Side-chain replacements in a minibinder for a bacterial heme NO-binding domain

The target is a bacterial heme NO-binding domain-containing protein.

Target sequence: MYGLVNKAIEKMVRSHFNDATWEAIKQKAEIKTEAFISMEGYPDELTYRLVGAASEVLELSPADVMHAFGKYWVQFTAQEGYGELMEMNGEDLPEFLENLDDLHARVGVMFPKLKPPSFDCDEADEEELTLHYHSERDGLAPMVMGLVEGLGERFETEVDINQTHSREEGADHDQFSVKYRVKCPFH

Starting binder sequence: SELERRAREAFREYIEDPSEENLKRFLNAALEAARNGSEAVQAFLEFLFGDLEELEEAVKELNQ

A model of the two together, with the target as the first chain:
């Protein structure tokens, strides 16, 4: 996993809590690295230790840590000046998810051996859609829910997302019911 | 940065005319920006694909 992922976890903790909390997490995870380098590869196990240590120190479940991280990832990218790229992909939440679905489908055609995480969406009506999430990695469903909530906040849209099918419980892939409602139109 | 600007332009071209050619142009420009220190573009790629290492390998093979 590239170091930007671990760097974003660090920034989330420092931003939402404090530097001392980050140091406690790092010590509990037995991490000796002083600084993560964004485009350097790190063992996935190191990231798993960070999440586990964060769970213990913050008194949150691992699922809650992953959910918070998914939500932060959307904010983190906006703080790094990437908001223009997100705005190009869609003007509201359903458009963004539909364009992401289209992008993933094209990647699948171009790279038939690649198995990236992907989203497919089916719109049930104007305020609800079904989100299908495909990934080779396990345990990412809480992070996906956080990502969708973070997108909702970015598009000023209330989101109620619930997992309806779980790979960990034997389903073919994760599925979510996404209910959404645009907040105040004056922004 | 100039590399970030090129990646944004390539993404806009893809959104305006979604094709495999324009997607390939975006992926190449974005990976170049990320390799040259653009955390913003790297974060966007990680958001889109979740495993940037596998994507890089696939794009490298495509360009060969």
């Amino acid at each position: 996993m590239y170091g930007l992922v671990n760097k974003a976890i660090e920034k989330m903790v420092r931003s939402h809590f404090n530097d001392a909390t980050w140091e406690a997490i790092k010590q509990k995870a037995e991490i000796k690295t002083e600084a993560f380098i964004s485009m350097e590869g790190y063992p996935d196990e190191l990231t798993y230790r960070l999440v586990g240590a964060a769970s213990e120190v913050l008194e949150l479940s691992p699922a809650d840590v992953m959910h918070a991280f998914g939500k932060y990832w959307v904010q983190f990218t906006a703080q790094e000046g990437y908001g223009e790229l997100m705005e190009m992909n869609g003007e509201d939440l359903p458009e963004f998810l539909e364009n992401l679905d289209d992008l993933h489908a094209r990647v699948g055609v171009m790279f038939p051996k690649l198995k990236p995480p992907s989203f497919d969406c089916d719109e049930a009506d104007e305020e609800e859609l079904t989100l299908h999430y495909h990934s080779e990695r396990d345990g990412l469903a809480p992070m996906v829910m956080g990502l969708v909530e973070g997108l909702g906040e970015r598009f000023e849209t209330e989101v109620d997302i619930n997992q309806t099918h779980s790979r960990e419980e034997g389903a073919d892939h994760d599925q979510f019911s996404v209910k959404y409602r645009v907040k105040c139109p004056f922004h | 940065s100039e590399l970030e600007r090129r990646a944004r332009e390539a993404f806009r071209e893809y959104i305006e005319d979604p094709s495999e050619e324009n997607l390939k142009r975006f992926l190449n420009a974005a990976l170049e920006a990320a390799r040259n220190g653009s955390e913003a573009v790297q974060a966007f790629l990680e958001f889109l694909f979740g495993d940037l290492e596998e994507l890089e390998e696939a794009v490298k093979e495509l360009n060969q």

All structures and effects described here are computed predictions, and none has been checked by experiment.

Problem: The starting binder is the first parent, meaning the best design so far. Its A43, in helix 3, rests against target F76. What does the replacement A43M do?

Solution: The mutant is expected to be a weaker binder and is dropped. Methionine reaches target A8, W73 and F76, but binder E39 loses its hydrogen bond to target S38. The longer side chain may crowd the site.

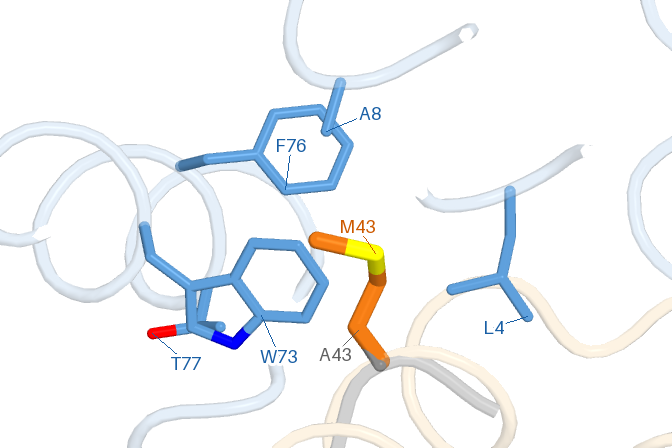
A43M near target A8, W73 and F76, with the old side chain gray, the new one orange and target residues blue. The close-ups each come from a single predicted structure, whose polar contacts are dashed; the discussion ignores those that don't recur across predictions.

Problem: Binder E20, in helix 2, lies against target M110. How does E20V fare?

Solution: The modelled interface is about as good as before, so the parent stays. Valine touches target V109 as well as M110, and the glutamate's charge appears dispensable.

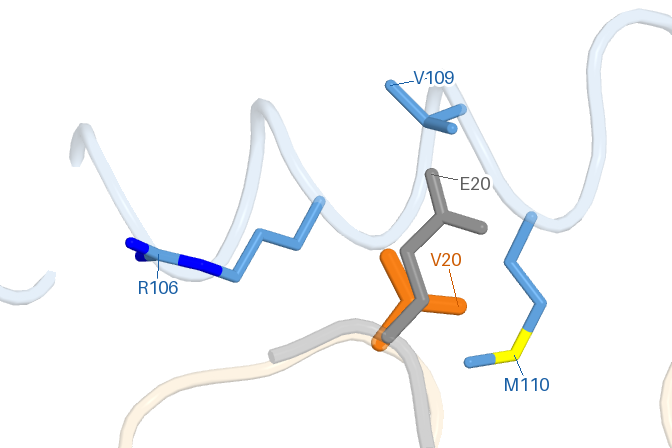
E20V beside target R106, V109 and M110.

Problem: Binder F47, in helix 3, contacts target W73, F96, L147 and L151. What follows from F47L?

Solution: The replacement is expected to help, and the mutant becomes the parent. Leucine touches target W73, M86 and L147, while the backbone of binder A43 gains a hydrogen bond to W73. A smaller hydrophobic side chain may let the helix settle better.

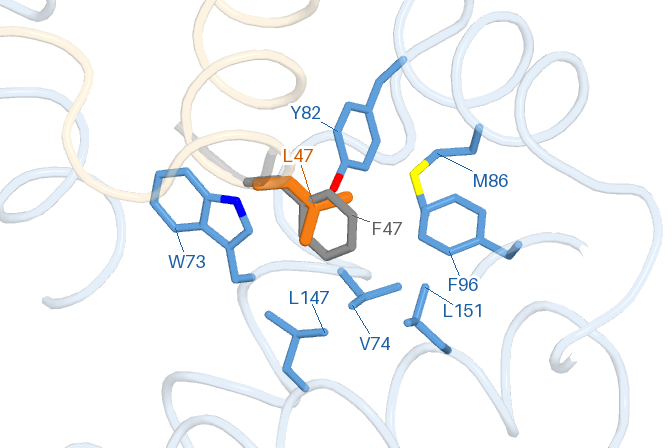
F47L among target W73, M86, F96, L147 and L151.

Problem: Binder I15, in helix 1, only grazes target M88 and N89. Does I15N make a difference?

Solution: Predicted binding is essentially unchanged, and the parent is retained. Asparagine hydrogen-bonds to the backbone of target M88, but that bond may merely repay the cost of taking a polar group out of water.

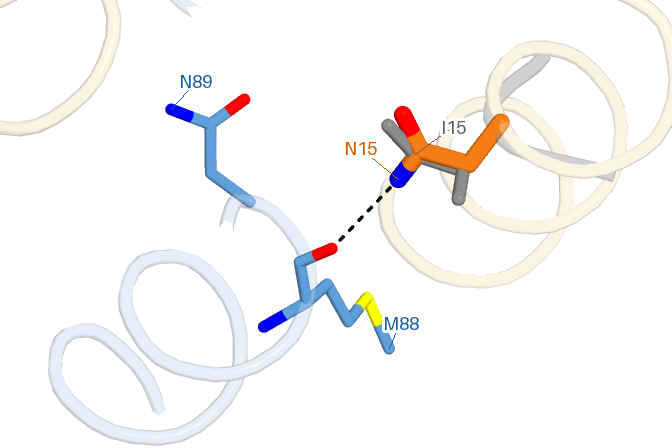
I15N next to target M88 and N89.

Problem: In helix 3, binder A43 touches target W73, T77 and Y82, and binder F44 touches target Y82, L85 and M86. What happens with A43F plus F44N?

Solution: The modelled interface deteriorates sharply, and the pair is discarded. The new phenylalanine meets target L4, A8, W73 and F76, while the asparagine makes little contact. Crowding at 43 would agree with A43M, and lost hydrophobic contact at 44 is also plausible, but the effects cannot be separated.

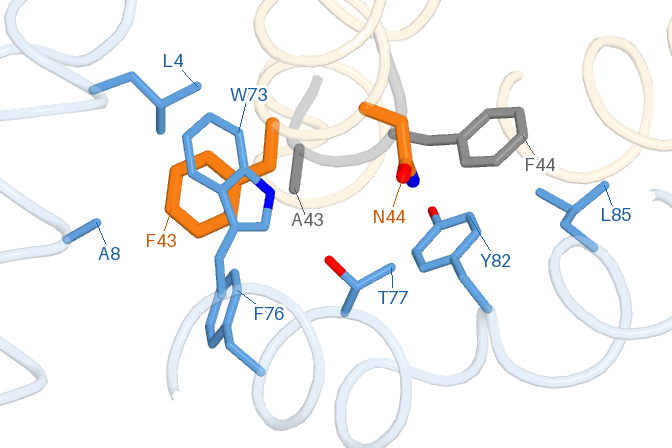
A43F and F44N with target L4, W73, F76, Y82 and L85.

Problem: Binder F49, in helix 3, sits against target L103 and V107. What comes of adding a hydroxyl with F49Y?

Solution: The change is computed to be neutral and is not kept. Tyrosine holds on to target V107 and trades L103 for P116, suggesting that either aromatic ring can serve here.

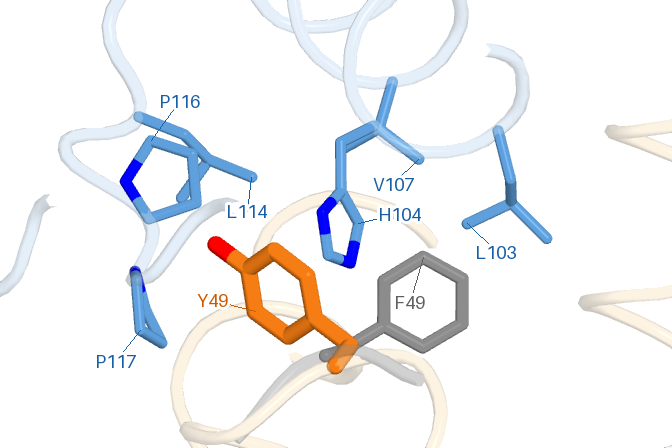
F49Y near target L103, V107 and P116.

Problem: Binder A40, early in helix 3, touches target G81 and Y82. What is the effect of A40G?

Solution: This mutant is expected to be a stronger binder and takes over as parent. Glycine itself hardly contacts the target, but binder E4 and S38 both gain hydrogen bonds to target Y82. Removing the methyl group probably gives that tyrosine room to reach them.

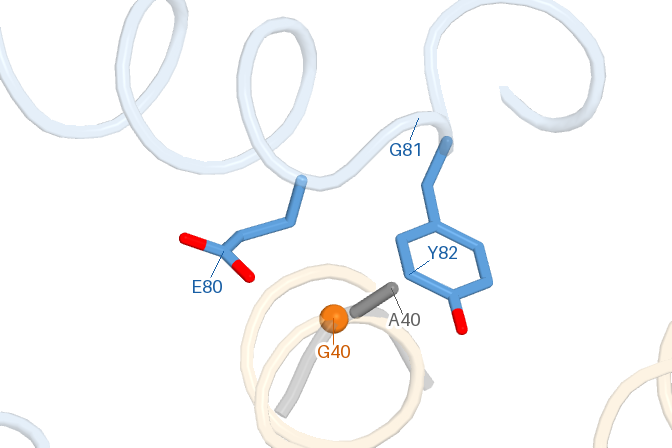
A40G beside target E80, G81 and Y82.

Problem: Binder Q42, in helix 3, contacts target L4, S38 and M39 and hydrogen-bonds to the backbone of that serine. How does Q42F compare?

Solution: It is computed to be highly unfavorable, so glutamine stays. The ring touches target Y2, L4 and M39 but cannot supply the hydrogen bond, and binder R35 loses its own bonds to target Y2 and M39. The bulky group seems to disrupt a polar network.

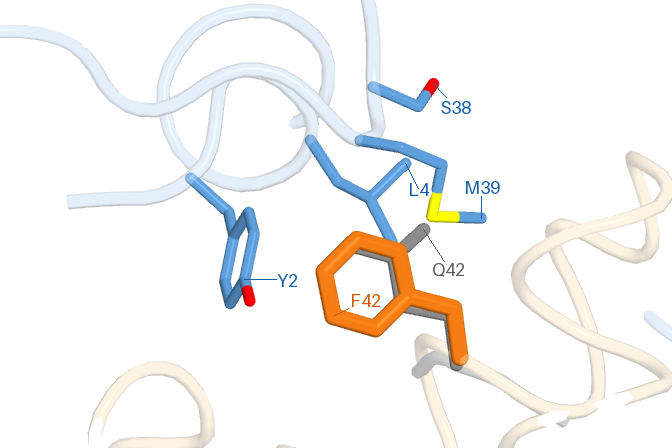
Q42F with target Y2, L4, S38 and M39.

Problem: Binder L23, in helix 2, meets target R106, V107 and M110, while binder F44 meets target T77, L85 and M86. What do L23N and F44M do together?

Solution: They are expected to hurt badly and are dropped. Asparagine retains only target M110, and methionine only target L85. Both hydrophobic patches lose coverage, a likely cause, though neither replacement is tested alone.

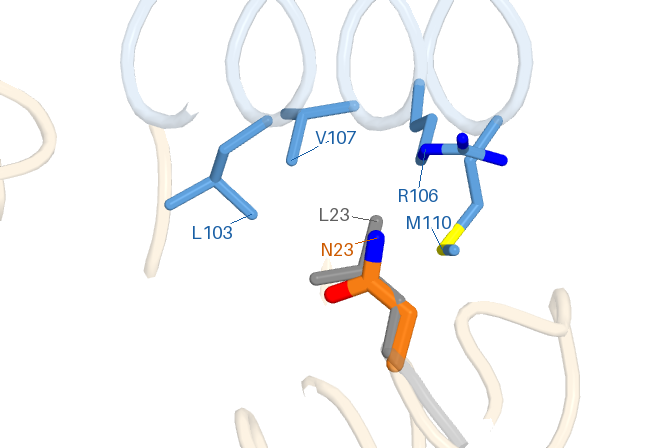
L23N near target R106, V107 and M110.

Problem: In the present parent, binder I15 touches target M88. What about shortening it with I15V?

Solution: The modelled interface neither improves nor deteriorates appreciably, and isoleucine remains. Valine still reaches target M88. Together with I15N, this suggests a tolerant position.

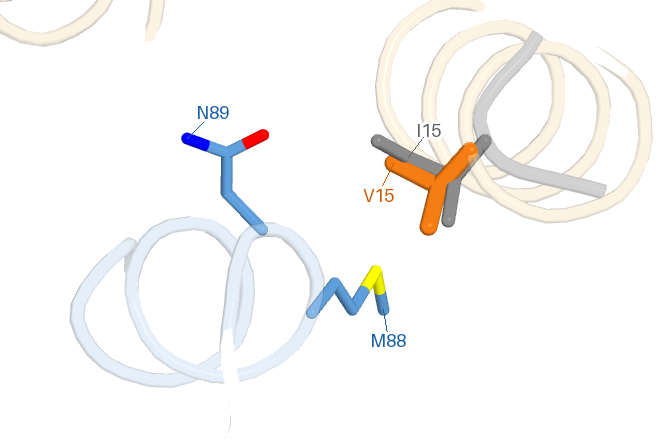
I15V next to target M88 and N89.

Problem: In helix 2, binder L31 has no lasting target contact, whereas binder R35 hydrogen-bonds to target Y2 and the backbone of target M39. How do L31M and R35Y fare?

Solution: Expected binding stays about level, and the parent stands. Methionine likewise stays clear of the target, and tyrosine lies against M39 without either hydrogen bond. A new salt bridge between binder E53 and target R137 may compensate.

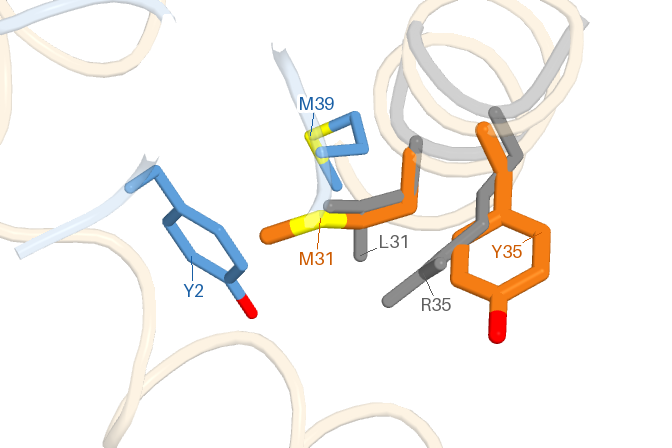
R35Y and L31M, shown with target Y2 and M39.

Problem: Binder L48, in helix 3, touches target L100 and L103, and its backbone hydrogen-bonds to target H104. Its neighbor F49 touches target L103 and V107. What results from L48I with F49M?

Solution: The pair is computed to be unfavorable and is set aside. Isoleucine preserves the leucine's contacts, while methionine keeps only target V107. Tyrosine also gave up L103 without a penalty, so that loss alone is an inadequate explanation. The missing ring or isoleucine's branching near the backbone could be responsible.

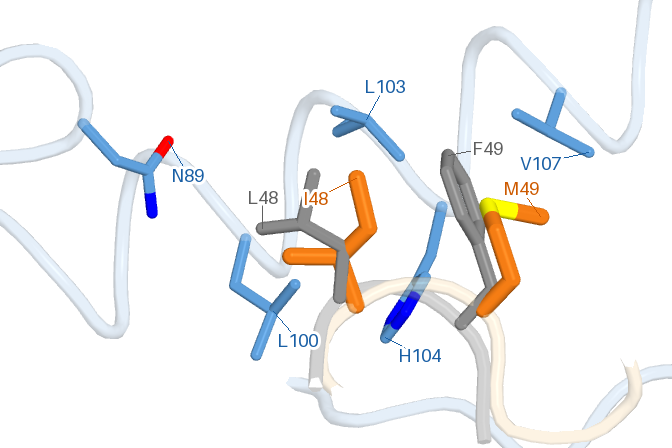
L48I and F49M with target L100, L103, H104 and V107.

Problem: Binder Q42 still contacts target L4, S38 and M39, with a hydrogen bond to the S38 backbone. What does Q42L do?

Solution: A weaker binder is expected, so the parent is unchanged. Leucine touches the same residues without the hydrogen bond, and binder R35 again loses its bond to target Y2. Both hydrophobic replacements at 42 point to the value of glutamine's amide.

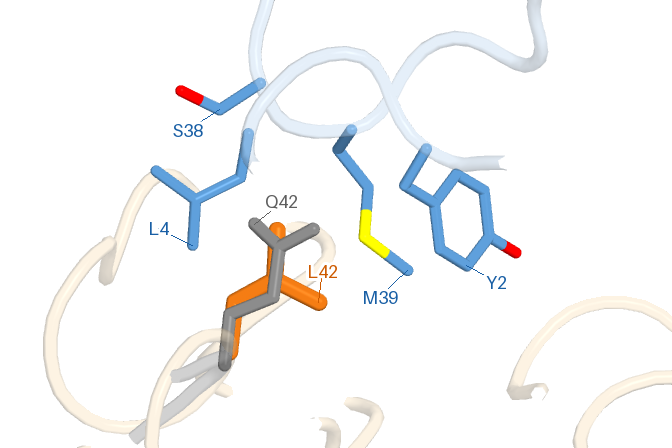
Q42L among target Y2, L4, S38 and M39.

Problem: Binder S38, in a loop, hydrogen-bonds to target Y82, and binder L62, in helix 4, touches target M110 and F111. What is the outcome of S38T with L62N?

Solution: The computed effect is negligible, and neither is carried forward. Threonine only brushes target Y82, and asparagine keeps F111 but not M110. The lost contacts may be peripheral, or offset by binder R8 gaining a hydrogen bond to the backbone of target G81.

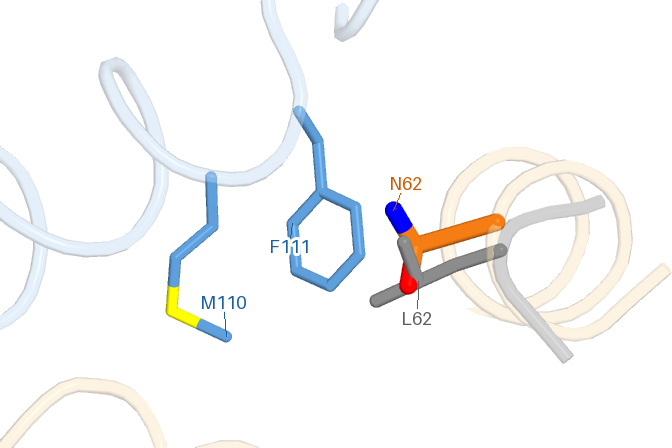
L62N beside target M110 and F111.

Problem: Binder E53, in helix 4, touches target M1 and Y2 and hydrogen-bonds to the M1 backbone. How does E53D perform?

Solution: The modelled interface deteriorates greatly, so glutamate is retained. Aspartate has the same charge but touches only target Y2, apparently too short to reach the target's amino terminus. Hydrogen bonds from binder R35 to target Y2 and from binder S38 to target Y82 also disappear.

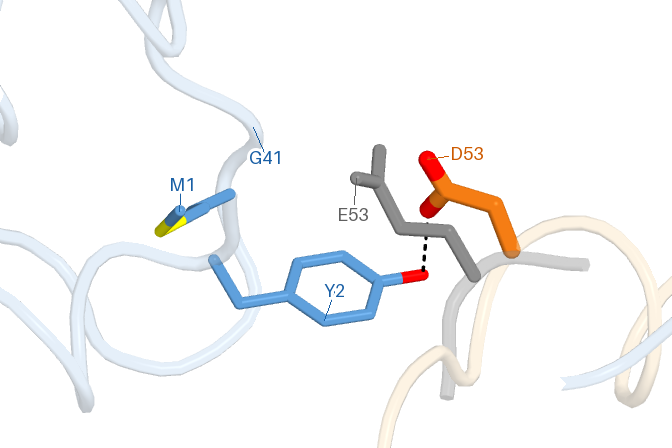
E53D near target M1, Y2 and G41.

Problem: Binder L52, also in helix 4, lies against target Y2 and M39. What happens with L52E?

Solution: The mutant is expected to be a much weaker binder and is rejected. Glutamate keeps target Y2 but loses M39. Placing a charge against these largely nonpolar side chains is probably costly.

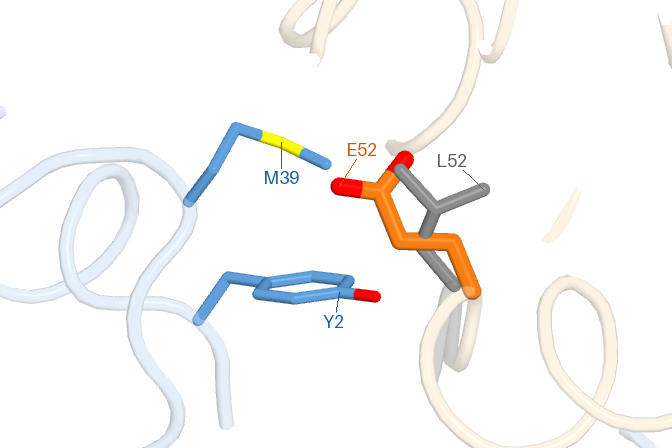
L52E with target Y2 and M39.

Problem: Binder E4, in helix 1, touches target Y82 and hydrogen-bonds to it. What does E4A change?

Solution: It is expected to hurt, and E4 stays. Alanine scarcely reaches target Y82 and cannot form the bond. This supports the idea that A40G helps partly by allowing that interaction.

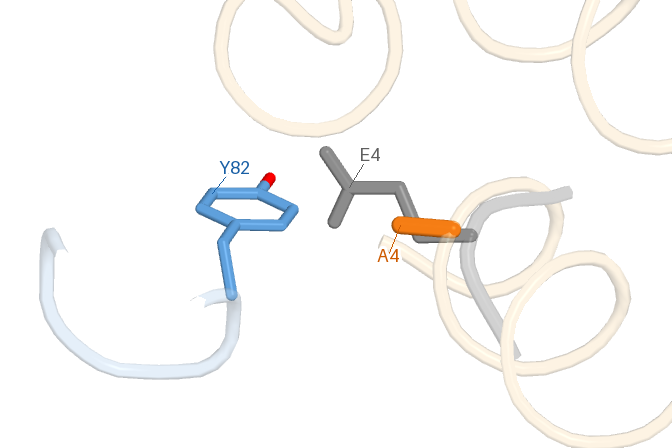
E4A next to target Y82.

Problem: Binder F11, in helix 1, contacts target L85, M88 and N89, and binder E20 touches target M110. What do F11W and E20P bring?

Solution: The modelled interface improves, and both are carried forward. Tryptophan keeps the phenylalanine's contacts, adds target L103 and hydrogen-bonds to the backbone of target L85. Proline has little contact with M110 but may suit the start of helix 2. The indole offers a plausible explanation, although no mutant isolates either replacement.

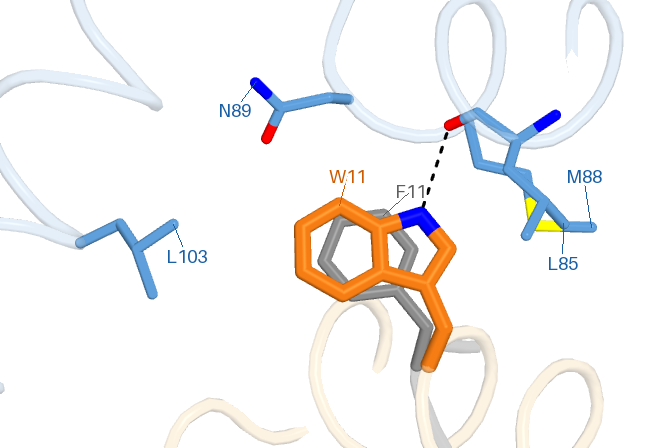
F11W among target L85, M88, N89 and L103.

This last mutant is the best overall, combining F47L, A40G, F11W and E20P. It is predicted to bind far better than the starting design, with a confidently modelled interface.

Final binder sequence: SELERRAREAWREYIEDPSPENLKRFLNAALEAARNGSEGVQAFLELLFGDLEELEEAVKELNQ

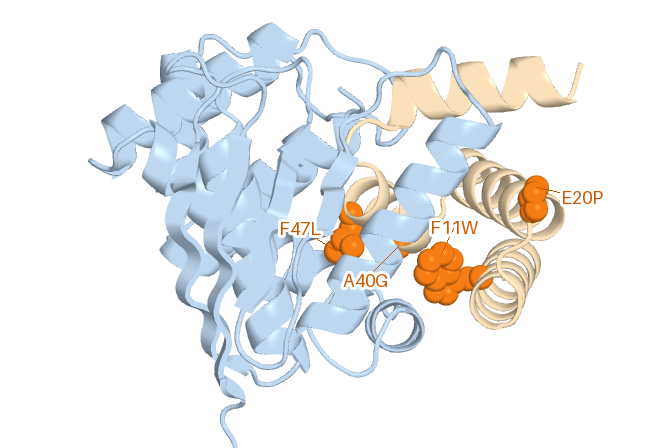
The final complex, with the target pale blue, the binder pale orange and side chains that differ from the start as orange spheres.

The predictions favor a binder whose hydrophobic side chains match the space available. Helix 3 carries the center of the interface, with glycine at 40 beside target Y82, a small residue at 43, and leucine rather than phenylalanine at 47 against target W73. Paired replacements suggest, less firmly, keeping binder L23, F44, L48 and an aromatic ring at 49, and using tryptophan at 11 against target L85 and L103.

Around this core, the predictions favor polar groups with the right reach: binder E4 for target Y82, Q42 for the backbone of target S38, and E53 near the target's amino terminus, although its bond to M1 is absent from the final model. Position 52 is best left as leucine against target Y2, while 15 and 20 appear tolerant. The changes to avoid, on these predictions, are bulk at 43, hydrophobic residues at 42, a negative charge at 52 and shorter side chains at 4 and 53.